Biochemist: An isoleucine sits in a loop of this target, among strands and arginines, and an oily side chain with charged neighbours is an unusual thing to offer a binder. The target is the Fe2+ transport system protein FeoA from Azospirillaceae, perhaps only one domain of it. FeoA is a small protein linked to bacterial uptake of ferrous iron.
Target sequence: MKLSTLRRGQQARIHQINASDSLTRKLLEMGLEEGMDVTLLHEGPIARDPIAIRIAGDRVIALRRRDADAIHLSPLS
The binder is an antibody Fv, with a heavy chain (HC) and a light chain (LC), each numbered sequentially from its first residue.
Starting design, HC then LC: VH: QVQLVESGGGVVQPGRSLRLSCAASGFTFSLYSMHWVRQAPGKGLEWVALIDHDGEDKYYSDSVKGRFTISRDNSKNTLYLQLKSLRPDDTAVYYCVGEGFPIEGEEFNHWGQGTLVTVSS VL: DIQMTQSPSSLSASIGDRVTITCRASRHIENFLNWYQHKPGRAPKLLIYEASSLQAGVPSRFSGSGSGTDFTFTISSLQPEDFATYYCQQLYSYPLAFGGGTKVDIK

Computed backbone of the complex, before any changes:
């Protein structure tokens, strides 16, 4: 499933980032890597954008849904 | 501690331009969408424009599309609204608004005090 | 574009009254609806978000309900500080839109 479809409070693992070179670099600079656990904290109150996610235990970052579409998830357990 | 302070309002003639600024502090500006909302004298609130957290997407009401430009500089924690081809019905108090995901269980929603733009001959 | 029809446009009420305001959306907006209080000379204040969630620091006499197209805002027992204009706003899709407002006056 894609990160853009994750529901509030749901946790999953980043399985694959399938993005252009520029978006991949942007995501890596924000600290997103394959194998990380991610939790959706909140969808933005305006048109469901941007989303707020927790990564690496306690970092919070914002992504727009169209960038999150490039991030494929696997379930935990 | 969240503060949004608008500036740049004033009295201008129709057809002229103004640039409004909104200085933000007390939060991580680059995580939040920012928008402008205005209220004309004796009228209700009207949404004007929004810019997303990183400045790549911009949205406008039909009443200002093609005349107003929203922008932001995340390195300066500042939101801008460029008002061109001003008309008398653009007369309003313009509010800077920050909106996004919650802090400690409350929705992030903060408004500045507004800046008055008066367009008259 | 989504249009928000807010009613009534004004009302008069006494302290202690129950006040009810409605908004209807021209299309389904899920729960992406906020309610604001606006007093002259002040910035608008968010009271209710996601149709029914009470903003922190807002008194519990304020409530919201509804989803989809029909939304209701209620003040259970009107207080002197509640005389203001109230607005709904849809945040589901661009362009964003406020309702026309409801002015709540003392009787």
That isoleucine is I46. Around it lie P45, A47, R48 and P50, with R64 and R66 close by. How are the edits judged?

Structural biologist: By computation alone. The structures are predicted, and each verdict on binding is derived from how the interface looks in those predictions, not from a measurement. Whether any of these designs really binds is unknown.

Biochemist: The first round is HC E99S, in CDR-H3. It swaps an acid for a small polar side chain.

Structural biologist: Computed binding stays about level, so E99 remains. Neither version settles into a reliable predicted position on the target, so there are no contacts to compare. The likeliest reading is that this spot doesn't depend on the acid's charge, at least in this background.

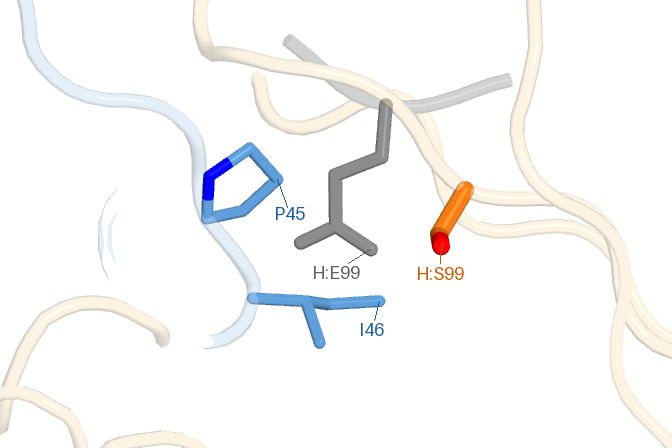
HC E99S near target residues P45 and I46, with the old side chain in gray, the new one in orange and the target's residues in blue. Here and below, any dashes link polar atoms that lie close in one sampled model; the description keeps to bonds found in a majority of the models.

Biochemist: The same position again, now with a large aromatic: HC E99W.

Structural biologist: This one is predicted to bind worse, and E99 stays. The placement is again unsettled before and after, so the contacts can't say why. Serine is tolerated here and tryptophan isn't, which hints that bulk is the problem rather than the lost charge.

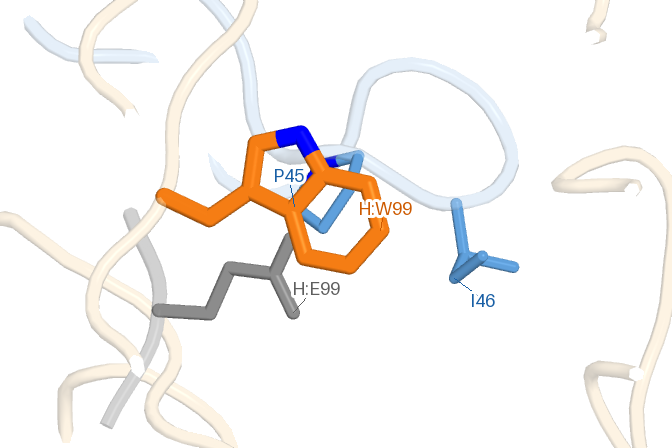
HC E99W, with target residues P45 and I46 drawn.

Biochemist: Over to the light chain and CDR-L1. The edit is LC F32Y, which adds a hydroxyl to the ring.

Structural biologist: Predicted affinity hardly moves, and F32 is kept. No dependable contacts are modelled for either residue. The two side chains are nearly the same size and both aromatic, so a small effect is unsurprising.

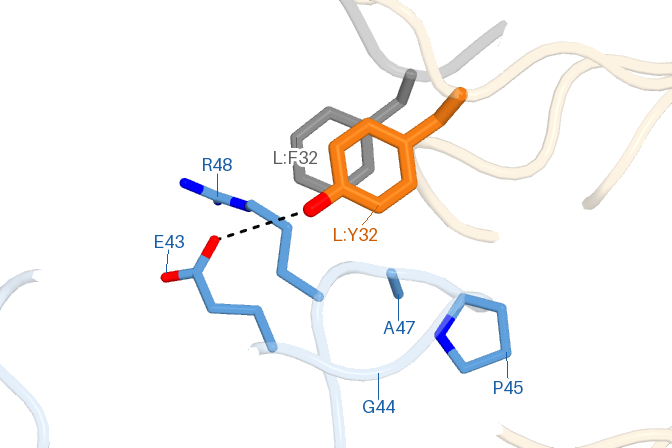
LC F32Y, with target residues E43, G44, P45, A47 and R48 drawn.

Biochemist: Two residues earlier in the same loop, LC E30Y trades an acid for an aromatic.

Structural biologist: Predicted affinity decreases, and E30 stays. The pose is still uncertain with either residue. One plausible reason is charge: this face of the target is rich in arginine, and tyrosine gives up the glutamate's negative charge.

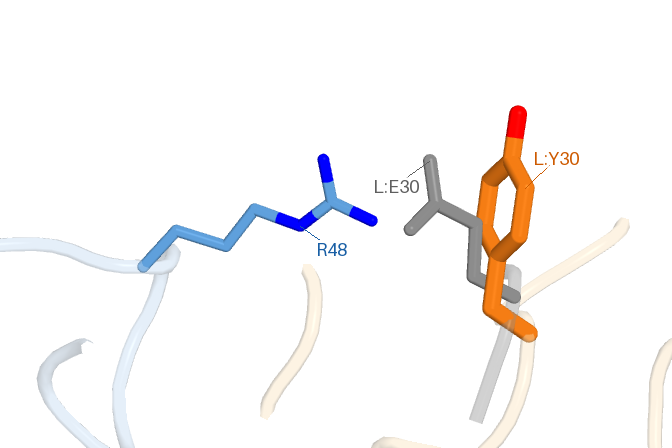
LC E30Y, with target residue R48 drawn.

Biochemist: Next is CDR-L3, with LC Y92G. A large aromatic side chain is removed altogether.

Structural biologist: Computed binding goes up, so G92 is carried forward and this becomes the best design so far. Y92 had no reliable modelled contact, and G92 makes only a slight one, with the target's A47. That is too little to explain the gain. What does change is that the binder now takes up a definite predicted position, so later edits can be read against real contacts.

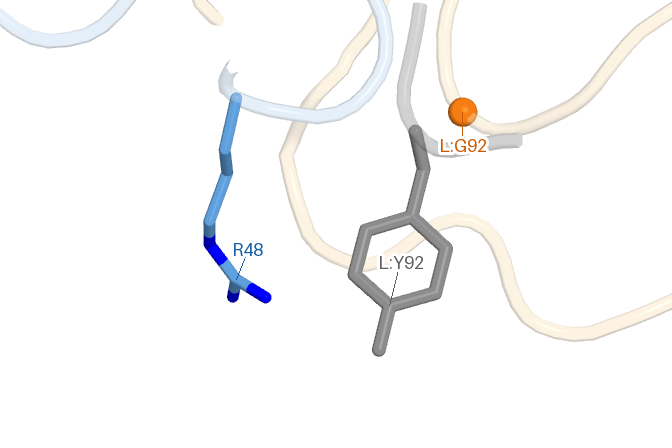
LC Y92G, with target residue R48 drawn.

Biochemist: With G92 in place, the next edit is HC D57G, in CDR-H2.

Structural biologist: It is expected to reduce affinity, and D57 stays. In the best design so far, D57 forms salt bridges with the target's R64 and R66. Glycine has no side chain to replace them, and the predicted pose is no longer dependable. Loss of the negative charge is the probable cause.

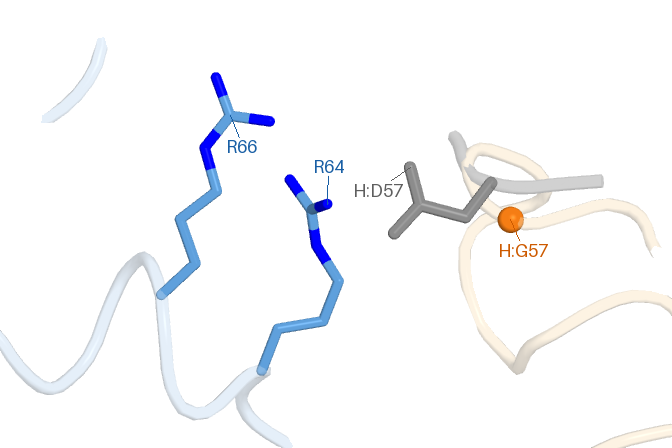
HC D57G, with target residues R64 and R66 drawn.

Biochemist: Back in CDR-L3, LC L91F replaces a branched aliphatic side chain with an aromatic ring.

Structural biologist: Predicted to bind worse, so L91 is retained. The leucine lies against the target's I46, while its backbone hydrogen-bonds to the backbone of A47. With phenylalanine, neither contact is reliably modelled. Both side chains are hydrophobic, so the ring's size or shape may be what doesn't suit the space beside I46.

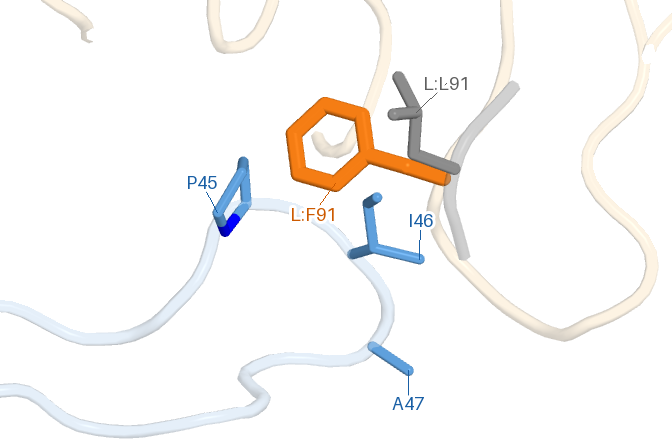
LC L91F, the variant laid onto the earlier design's pose, with target residues P45, I46 and A47 drawn.

Biochemist: HC L31W takes us to CDR-H1, with a leucine becoming the largest of the aromatics.

Structural biologist: Computed binding goes down, and L31 stays. That leucine nestles against I61 and A62 on a strand of the target. Those contacts are not dependably kept with tryptophan, which is probably too bulky for the place leucine fills.

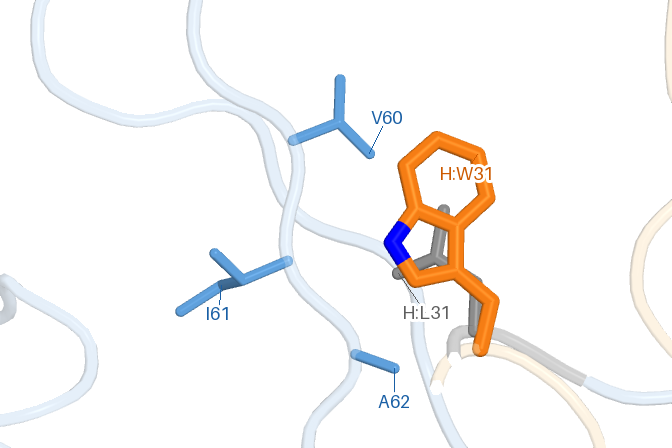
HC L31W, with target residues V60, I61 and A62 drawn.

Biochemist: HC position 57 returns, this time as D57L: the acid becomes a hydrophobic side chain of moderate size.

Structural biologist: Again predicted affinity decreases, and D57 is kept. The salt bridges to the target's R64 and R66 can't form with leucine, and the modelled placement becomes uncertain. Glycine and leucine differ greatly in size but both lack the charge, which strengthens the case that the charge is what counts.

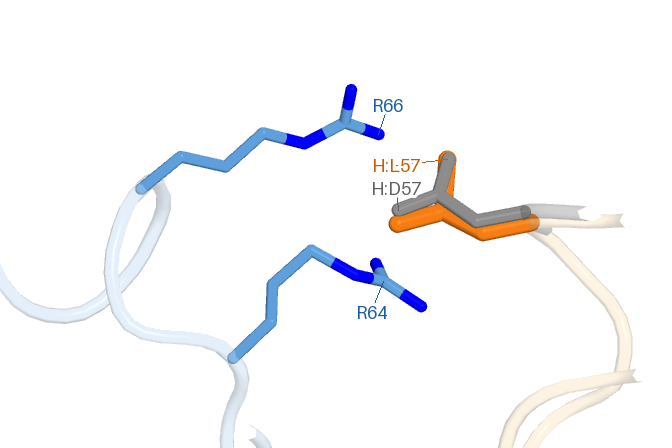
HC D57L, with target residues R64 and R66 drawn.

Biochemist: LC position 92 comes round again too. G92L puts a side chain back.

Structural biologist: No real change in computed binding, so G92 stays. Leucine has the same marginal contact with the target's A47 that glycine has. Elsewhere, HC E99 comes to rest against I46, yet that extra contact brings no predicted gain.

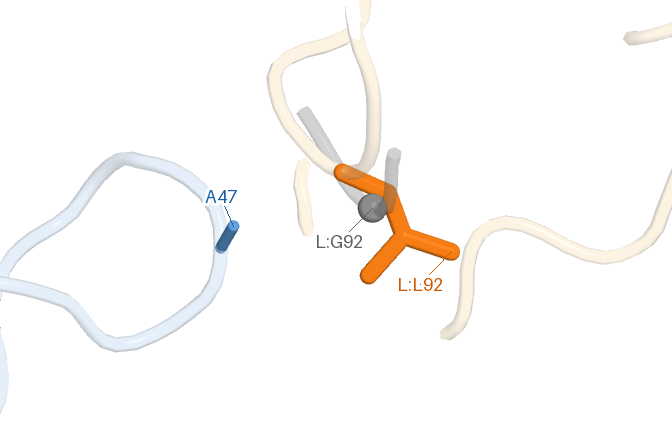
LC G92L, with target residue A47 drawn.

Biochemist: HC L50M, in CDR-H2, exchanges one hydrophobic side chain for a more flexible one.

Structural biologist: It is predicted to bind worse, and L50 remains. The leucine only grazes the target's I46, and with methionine the pose is no longer reliable. So small a contact doesn't explain the loss, and the cause is left open.

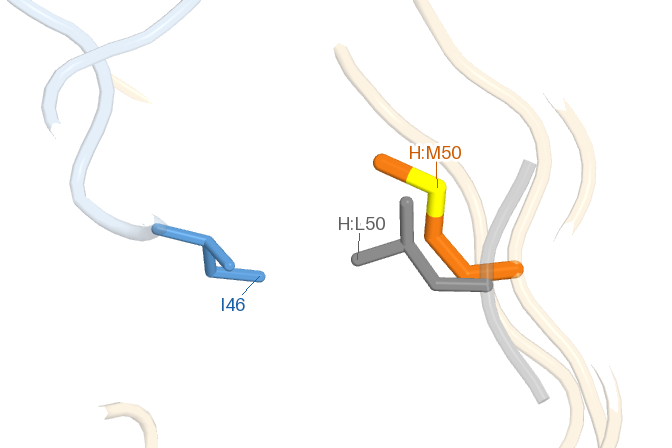
HC L50M, with target residue I46 drawn.

Biochemist: Then CDR-H1 once more: HC S33Q, a longer polar side chain.

Structural biologist: Computed binding is about the same, so S33 stays. Serine has a faint contact with the target's P50. Glutamine lies more fully against P50, and its side chain hydrogen-bonds to the backbone of D49. On paper that is a richer set of contacts, but the prediction gives it no credit. Perhaps the cost of pulling a polar side chain out of water cancels the benefit.

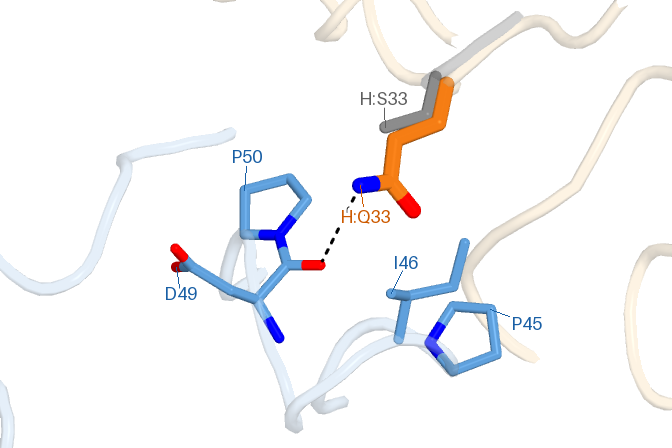
HC S33Q, with target residues P45, I46, D49 and P50 drawn.

Biochemist: HC L31F puts a smaller aromatic than tryptophan at position 31.

Structural biologist: This edit is expected to reduce affinity as well, and L31 holds its place. The leucine's contacts with the target's I61 and A62 are again not dependably reproduced. Both aromatics tried here do worse, which fits a site that takes leucine but not a flat ring.

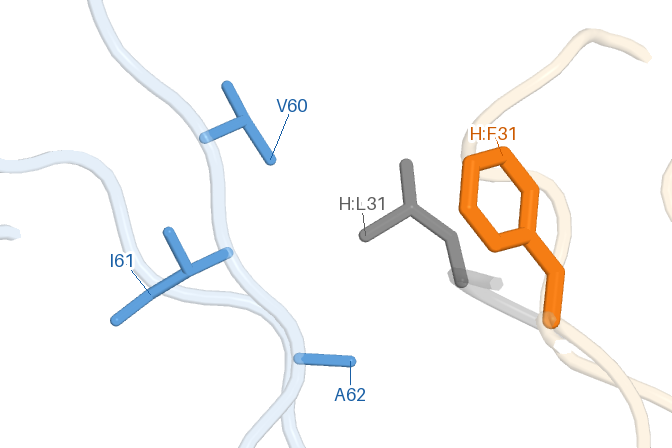
HC L31F, with target residues V60, I61 and A62 drawn.

Biochemist: LC F32I goes back to CDR-L1, turning an aromatic into a branched aliphatic.

Structural biologist: Predicted affinity is about unchanged, and F32 stays. The phenylalanine sits against the target's P45 and R48, while isoleucine keeps only R48. In exchange, LC N31 gains a hydrogen bond to R48 and HC E99 reaches I46. Losses and gains may simply offset each other.

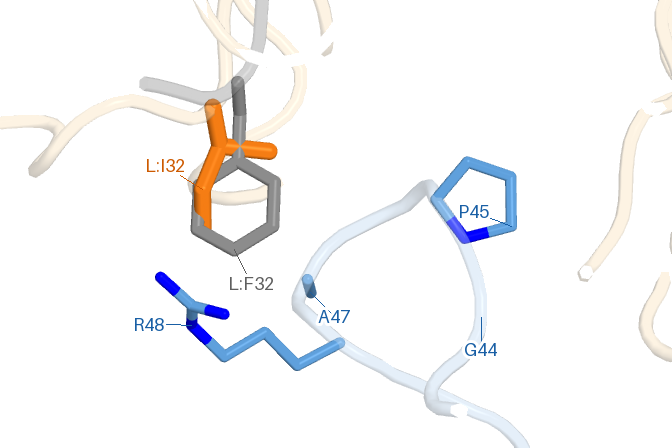
LC F32I, with target residues G44, P45, A47 and R48 drawn.

Biochemist: And LC F32L, the same atoms as isoleucine but branched further out?

Structural biologist: Computed binding goes up. L32 is carried forward alongside G92, giving a new best design so far. Leucine gives up P45 but touches A47 as well as R48, and N31 again hydrogen-bonds to R48. Since isoleucine brings that same hydrogen bond without a gain, the bond alone can't be the reason. Leucine's different shape, which lets it meet A47, is a better candidate.

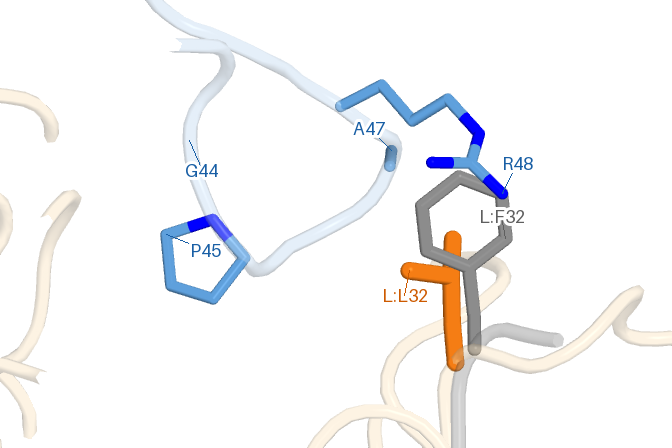
LC F32L, with target residues G44, P45, A47 and R48 drawn.

Biochemist: With L32 in place, LC G92Y restores the original tyrosine at position 92.

Structural biologist: It ranks about even with the best design so far, so G92 stays. Tyrosine, like glycine, has only a marginal contact with the target's A47. The swap to glycine helped in the earlier background, but reversing it now costs nothing clear, so the benefit seems to depend on the rest of the design.

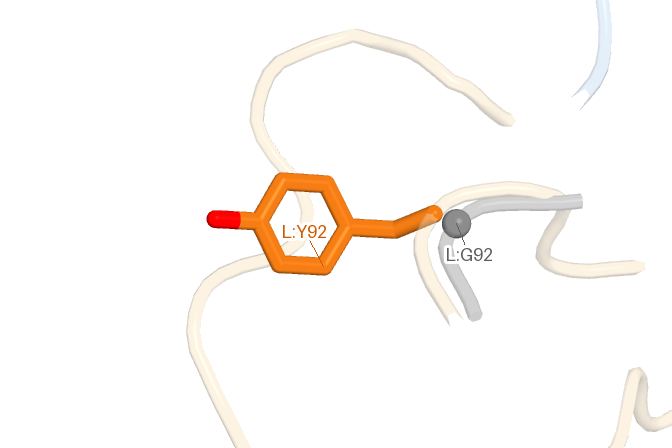
LC G92Y, with no target residue close enough to be drawn.

Biochemist: HC F108P lies near the end of CDR-H3, where a large aromatic gives way to a rigid proline.

Structural biologist: Computed binding goes up by a wide margin, and P108 is carried forward. Neither residue has a lasting contact with the target, so the effect must be indirect. Elsewhere, HC I103 now meets the target's L41 and H42, and HC L31 adds V60. Proline restricts the backbone, which may help hold CDR-H3 in a favourable shape, though the contacts can't prove it.

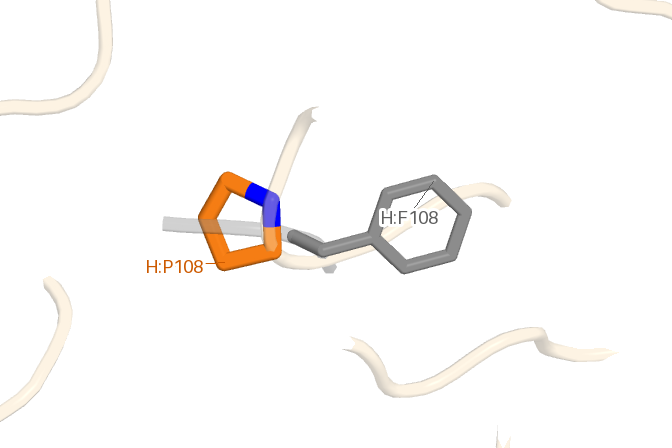
HC F108P, with no target residue close enough to be drawn.

Biochemist: Which design stands best overall, and what does it carry?

Structural biologist: This last one, with LC Y92G, LC F32L and HC F108P. It is predicted to bind far better than the start, and its modelled interface is well defined.
Final design, HC then LC: VH: QVQLVESGGGVVQPGRSLRLSCAASGFTFSLYSMHWVRQAPGKGLEWVALIDHDGEDKYYSDSVKGRFTISRDNSKNTLYLQLKSLRPDDTAVYYCVGEGFPIEGEEPNHWGQGTLVTVSS VL: DIQMTQSPSSLSASIGDRVTITCRASRHIENLLNWYQHKPGRAPKLLIYEASSLQAGVPSRFSGSGSGTDFTFTISSLQPEDFATYYCQQLGSYPLAFGGGTKVDIK

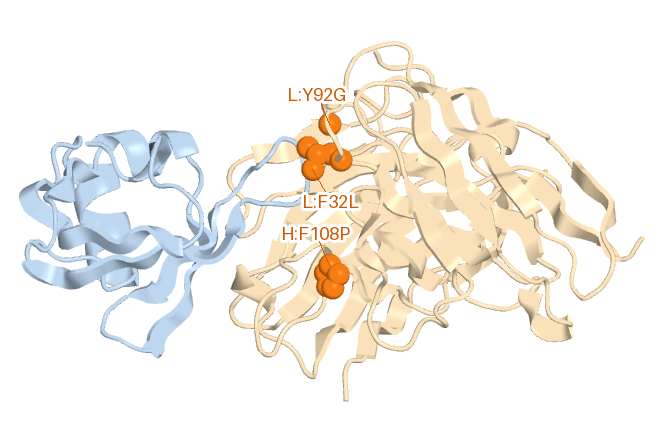
The whole final complex, with the target in pale blue, the binder in pale orange and the side chains that differ from the start as orange spheres.

Biochemist: So what does this target want from a binder?

Structural biologist: The predictions favor two things together: acids for the basic patch and mid-sized hydrophobics for the oily surface.

The acids sit mainly in CDR-H2. D57 pairs with the target's R64 and R66, and both uncharged replacements are predicted to do worse. D52, D54 and E56 also reach R64, and the last two reach K26, but none of them was varied. D54 and E56 also lie near the target's D67, a like charge, so more acid isn't automatically better. In the light chain, E30 pairs with R48 in the final model, in keeping with the predicted loss on changing it to tyrosine.

Biochemist: And the oily part?

Structural biologist: Leucine is favored at several positions. HC L31 covers V60, I61 and A62, and LC L91 covers I46; the aromatics tried at both are predicted to do worse. At LC 32, leucine beats phenylalanine, while isoleucine only matches it. HC L50 is better kept than changed to methionine, for reasons the contacts don't show. In CDR-H3, F101 spans H42 to A52 and also reaches A62, with P102 and I103 beside it on H42. Those three look important but are untested.

Biochemist: Where is there freedom, and what should be avoided?

Structural biologist: HC 33 accepts serine or glutamine, and LC 92 accepts glycine, leucine or tyrosine in the later backgrounds. HC 99 tolerates serine but not tryptophan, though that was seen only before the pose settled. The predictions advise against removing the acid at HC 57 or forcing large rings in where leucine fits. They also suggest looking beyond direct contacts, since the largest predicted gain comes from HC P108, which doesn't touch the target.